Mutating a helical minibinder against a DUF1349 protein

The starting design is a 68-residue minibinder that lays two helices and a loop against a mostly loop-built surface of its target, a DUF1349 domain-containing protein from Bacteroidota. Every structure and every effect on binding described here is a computer prediction rather than a measurement.

Target sequence: MKNLVTAFLLFVSSACFAQTGALGIFDGHKDVGNPKLAGSSTYNKATKTYTLRGAGYNIWFARDEFQYLYKNIKGDFTVTANFAFVGDKGNNHRKIGWMIRQSTDEKSIHLSAVQHGDGLAAMQWRVNTGEDMKDPEGEIFFPEKKVFGVIQLKRVGKKLIMSVGDAGGPLKVVGEHTMDNMPDEALVGLFICSHDPDSIEEAKVWNVDISK

Starting binder sequence: SDEEHRRRRMRDVRQSLEALLRIAKKRGMSEEERRRYLRAKAEKHILSGLSEEDKKTVFEIIEEVLKQ

Backbone model:
């Protein structure tokens, strides 16, 4: 009887699974924080390339606005991908990268491995949902300003480690931070924020690797 | 509207600065240290891409928050 119910549910949710399959390895996508301009996330199966489009004024402090393409992951992981902004005319603080997040709520706990448009690579976090940051220095910057093409986020227990690098080159650690309140099962995904609520930014993401 | 979106943005900026002030007070910062702290955070995270008018508004908000 449970198998028949499972089969029925699979049949009823075929459109959902097809839609989920259309997002490559990821499970869903959403505009977090209701940005003024609607974003999107799409996957080209032939080229194995994701395209993220998003607006939003910032991912910082008490509330976030951005486009999120995510997968639910339980336990440790290493996520790595190549990222590139499309075009060179966006806000210097436009953001792309990896984010681990408790939920899609605009005030959720998160840690983000961020590449800014001006070359600032940074790890940033919010410790508690909707709460003041316990440490407004809740960020670690890579000292060299350079637009790195590869971004990695690694989880080991409660510790998150961000690394960046050039394509084909070695990874360089930006920093690490322990997130005591991040649940074992969390959303992990790609994000884009334009830092300009009146403009959509676009990024291509490829060579996406998710390992345990 | 553009004005409604700008109003939401400035409300969010104020809330962030109020939270930063609470943190600065908890750390025992002096009034001058608090001002420097809030201004540094705004420069790093808030001001980029804003019009000169909006930047002035942010600095006005900083001074209002510091009086709390």

The binder's first helix runs from target Lys36, past Arg63 and the aromatic Tyr57, Trp60 and Phe61, to the acidic Asp132, Asp135 and Glu137. Its second helix meets target Trp60, Glu137, Glu139 and Phe141. Each variant is compared with the parent, meaning the best design so far.

The first variant has asparagine in place of binder Asp12, which lies against target Arg63 and forms a salt bridge with it. The mutation is computed to be unfavorable. No reliable pose emerges, but asparagine keeps the shape and drops the charge, so the lost ion pair is the likely cause.

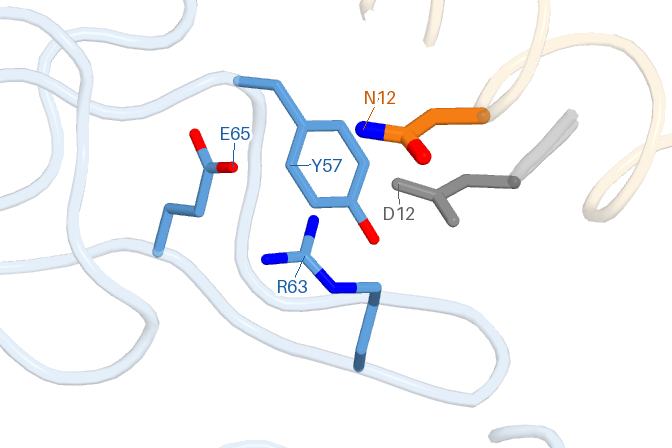
Asparagine (orange) in place of binder Asp12 (gray), with target Tyr57, Arg63 and Glu65 in blue. The close-ups each come from a single predicted structure, whose polar contacts are dashed; a bond that most other predictions lack is treated as absent in the text.

Leucine in place of Asp12 puts a hydrophobic group where that same bridge to target Arg63 was. This too is computed to be unfavorable, and the binder's placement is uncertain. Nonpolar bulk apparently cannot stand in for the carboxylate.

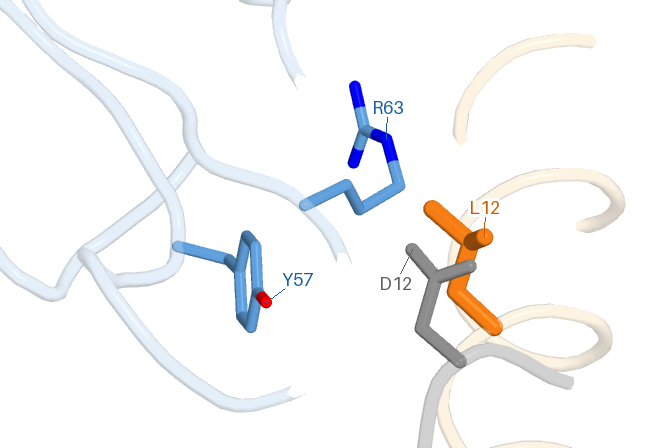
Leucine in place of binder Asp12, with target Tyr57 and Arg63.

On the second helix, tryptophan goes in place of Lys44, which pairs with target Glu139 and rests on Phe141. The computed effect is neutral, so the parent stays. There is no dependable pose to show whether the ring makes up for the missing charge.

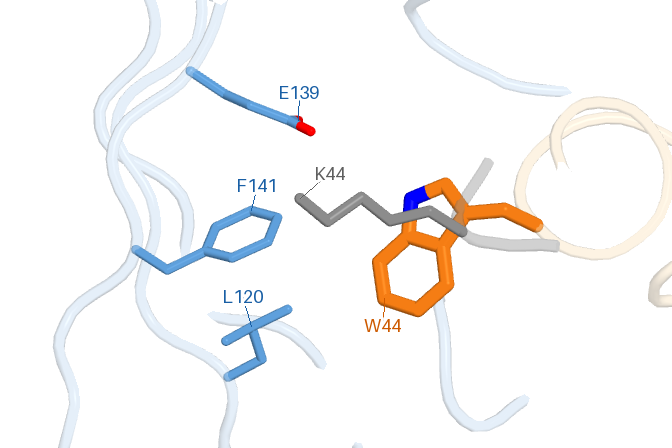
Tryptophan in place of binder Lys44, with target Leu120, Glu139 and Phe141.

Lysine in place of Asp12 reverses the charge facing target Arg63. It is computed to be unfavorable, again without a settled pose. Repulsion may contribute, but all three replacements remove the negative charge, which is the simplest shared explanation.

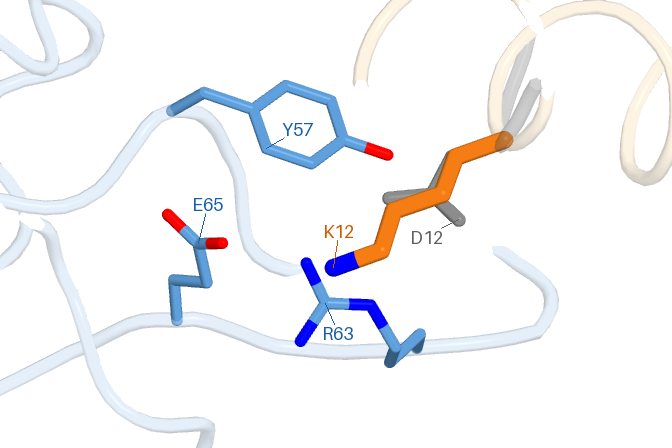
Lysine in place of binder Asp12, overlaid on the parent's pose, with target Tyr57, Arg63 and Glu65.

The next variant combines isoleucine in place of Ala19 with tyrosine in place of Arg27. The alanine touches target Phe61 and Asp132, while the arginine bridges to target Asp135 and Glu137. Together the mutations are computed to be unfavorable. The new contacts are unresolved, and either crowding by isoleucine or the loss of the salt bridges could be responsible.

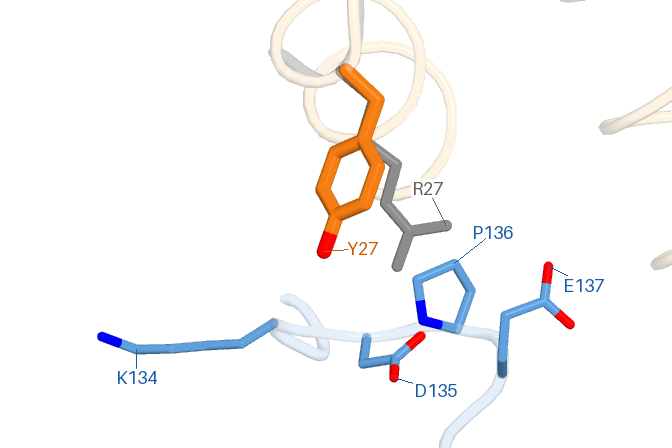
Tyrosine in place of binder Arg27, overlaid on the parent's pose, with target Lys134, Asp135, Pro136 and Glu137.

Glycine in place of Arg22 removes a first-helix side chain that pairs with target Asp132. The prediction is essentially unchanged, and the mutation is not kept. Although the pose is uncertain, this suggests that the bridge adds little, as is common for ion pairs exposed to water.

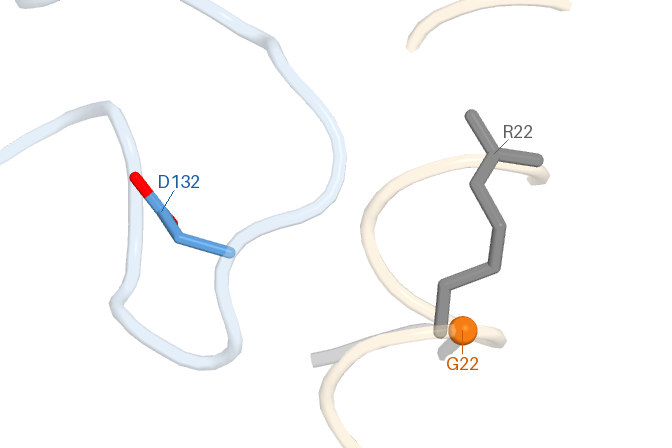
Glycine in place of binder Arg22, with target Asp132.

Next comes arginine in place of His45 on the second helix. The histidine lies against target Trp60, hydrogen bonds to Trp60 and Glu139, and reaches Asn58 through its backbone. The swap is computed to be neutral, so histidine stays. Arginine keeps the Asn58 bond and Trp60 packing and forms a salt bridge to Glu139. Binder Arg27, Tyr37 and Lys41 gain contacts with target Asp135, but binder Lys41 and Lys44 lose their salt bridges, so gains and losses plausibly cancel.

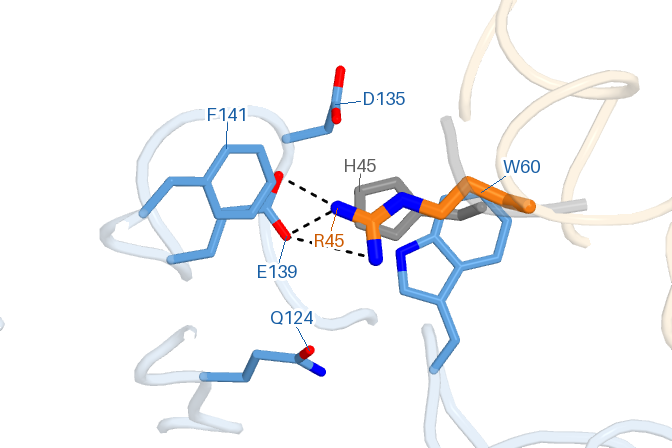
Arginine in place of binder His45, with target Trp60, Asp135, Glu139 and Phe141.

Another variant has lysine in place of both Arg27, the partner of target Asp135 and Glu137, and His45, the partner of target Asn58, Trp60 and Glu139. This pair is computed to be unfavorable and yields no trustworthy pose. Lysine offers positive charge but lacks the flat hydrogen-bonding groups of the original residues, which may matter at either site.

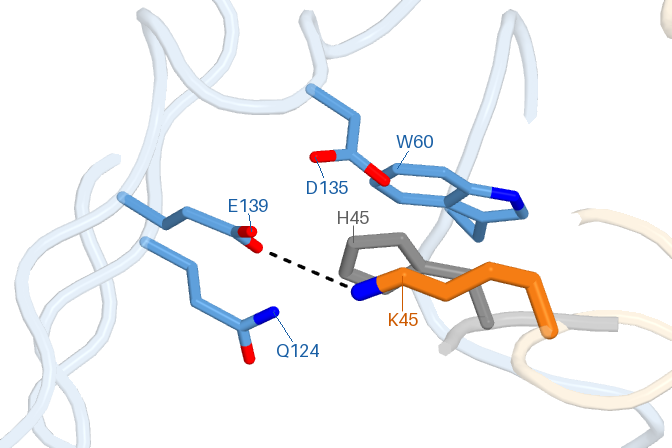
Lysine in place of binder His45, with target Trp60, Gln124, Asp135 and Glu139.

Glutamate in place of Ile23 puts a charge where the first helix touches target Phe61 and Met133. The mutation is computed to be strongly favorable, and this variant becomes the parent. The glutamate itself makes no lasting target contact, so no direct interaction explains the gain. Elsewhere, binder Ala19 and Leu20 leave target Phe61, binder Asp12 and Val13 settle against it, and Val13 also meets target Tyr57. Removing the isoleucine may let the helix seat better on these rings.

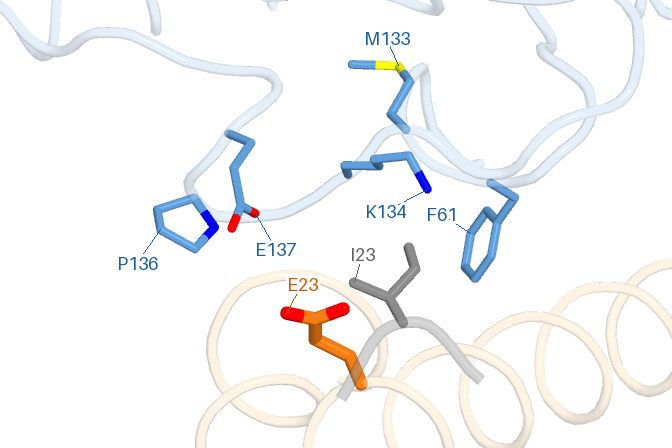
Glutamate in place of binder Ile23, with target Phe61, Met133, Lys134 and Glu137.

With Glu23 carried forward, glutamine goes in place of Ser16 and tyrosine in place of Lys44. In this parent the serine nestles against target Trp60 and Phe61 and hydrogen bonds to Asp132, while the lysine still meets target Glu139 and Phe141. The result is computed to be strongly unfavorable, with no clear pose. A longer side chain may not fit beside the rings, though the loss of the lysine could also be to blame.

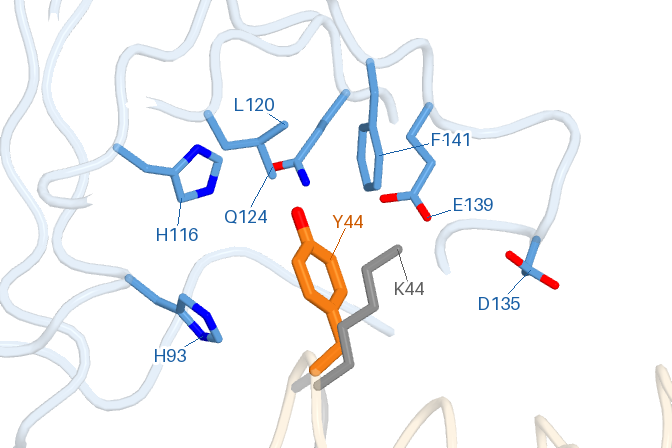
Tyrosine in place of binder Lys44, with target residues including Asp135, Glu139 and Phe141.

Tyrosine in place of Ser16, beside the same target rings, is then paired with aspartate in place of Ser48, a loop residue that hydrogen bonds to target Asn91 and, through its backbone, His195. This combination is also computed to be strongly unfavorable. The tyrosine touches both rings and bonds to Trp60, and binder Lys44 gains a bridge to target Asp135. The aspartate keeps the Asn91 bond, but the bonds to target Asp132 and His195 vanish, and binder Ile46 leaves target Trp60. The new contacts seem to come at the expense of overall fit, and either mutation could be the cause.

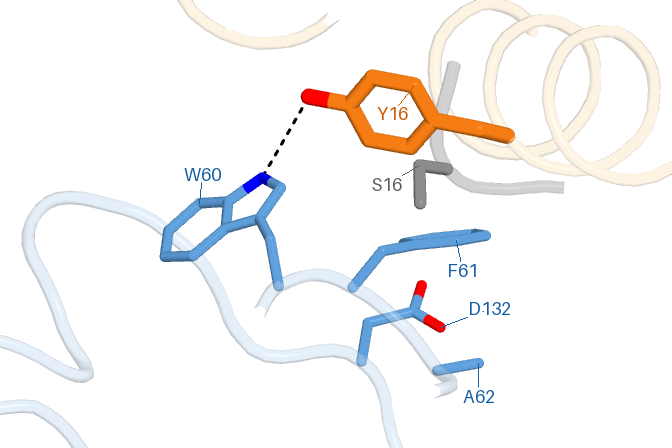
Tyrosine in place of binder Ser16, with target Trp60, Phe61, Ala62 and Asp132.

Glutamine in place of Arg8 alters a first-helix residue that bonds to the backbone of target Gly33 and Asn34, pairs with Glu65 and lies against the like-charged Arg63. The computed outcome is about even, and the parent is retained. Glutamine keeps only the Arg63 packing, so relief from repulsion may offset the lost polar contacts.

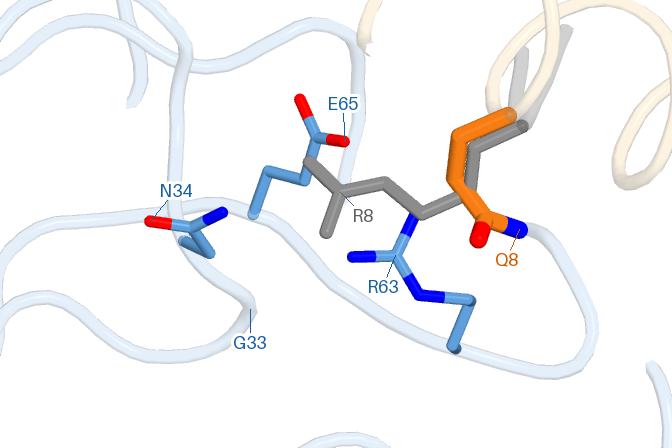
Glutamine in place of binder Arg8, with target Gly33, Asn34, Arg63 and Glu65.

On the second helix, leucine goes in place of Arg39 and arginine in place of Lys41. Neither original residue holds a stable target contact in this parent. The pair is computed to be favorable, and both join Glu23 in the new parent. Leu39 has no persistent partner either, whereas Arg41 lies along target Asp135, pairing with its charge and bonding to its backbone. Binder Lys44 and His45 now engage that aspartate too. This network is a plausible reason for the gain, but neither mutation is tested alone.

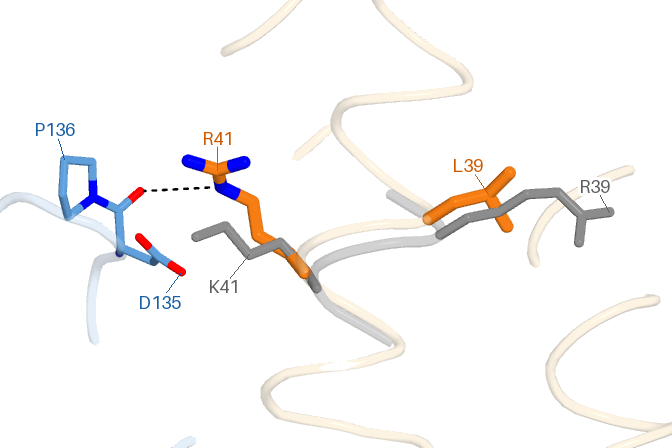
Arginine in place of binder Lys41 and leucine in place of binder Arg39, with target Asp135 and Pro136.

Tryptophan in place of Arg8 returns to the site formed by target Gly33, Asn34, Arg63 and Glu65. It is computed to be strongly unfavorable, and the binder cannot be placed reliably. Since glutamine gives up the same charge at little predicted cost, the bulky, rigid ring is the likelier problem.

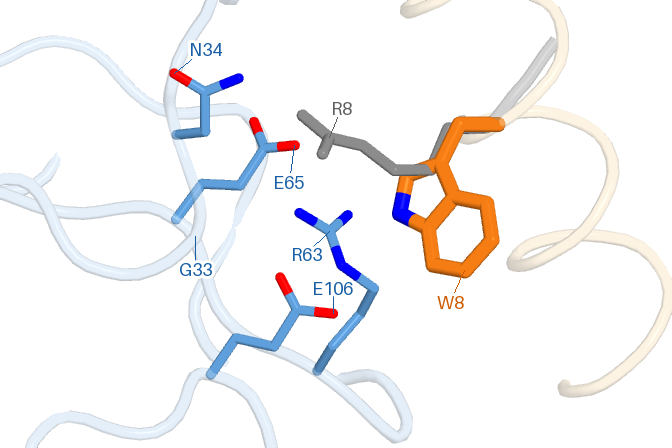
Tryptophan in place of binder Arg8, overlaid on the parent's pose, with target Gly33, Asn34, Arg63 and Glu65.

A further variant has tryptophan in place of both His5, which rests on target Asn34 and Lys36, and His45, which now contacts target Asn58, Trp60 and Asp135. The computed effect is strongly unfavorable, with no credible pose. Either ring could be too large, or the loss of histidine could disturb the Asp135 network.

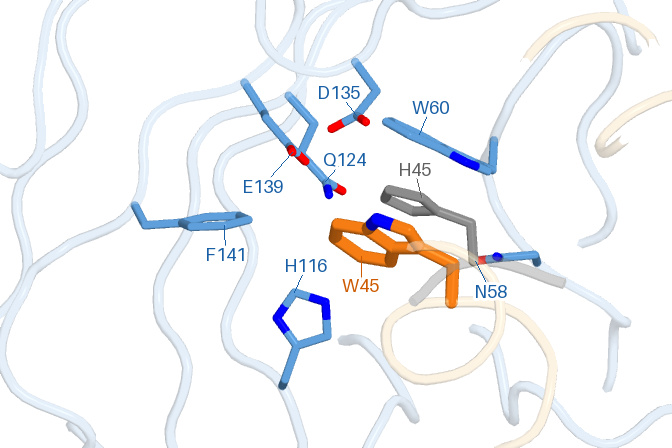
Tryptophan in place of binder His45, with target residues including Asn58, Trp60, Asp135 and Glu139.

The best design overall carries glutamate in place of Ile23, leucine in place of Arg39 and arginine in place of Lys41. It is computed to be far more favorable than the start, and its interface is predicted with confidence.

Final binder sequence: SDEEHRRRRMRDVRQSLEALLREAKKRGMSEEERRRYLLARAEKHILSGLSEEDKKTVFEIIEEVLKQ

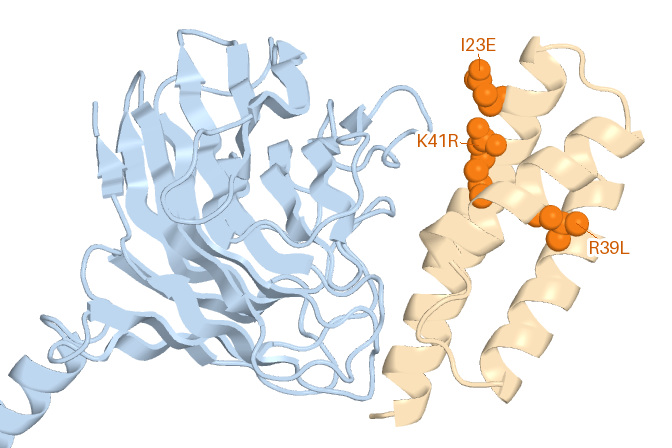
The final complex, with the target pale blue, the binder pale orange and the side chains that differ from the start as orange spheres.

For this target, the predictions favor a binder that covers the aromatic patch and matches the charges on either side. Binder position 12 wants a negative side chain opposite target Arg63. The target's acidic Asp135, Glu137 and Glu139 are well served by binder Arg27, Arg41, Lys44 and His45, with arginine also tolerated at 45. Between these regions, binder Val13, Ser16, His45, Ile46 and Leu50 cover target Tyr57, Trp60 and Phe61, while binder Ser48 ties the loop to target Asn91 and His195. At binder position 23, glutamate is preferred to isoleucine even without a contact of its own.

The predictions argue against removing the charge of binder Asp12 or putting tryptophan at position 8, where arginine and glutamine both serve. Less certainly, because the evidence comes from paired mutations, they discourage larger residues at binder positions 5, 16 and 19, tryptophan or lysine at 45, tyrosine at 44, aspartate at 48, and replacing Arg27.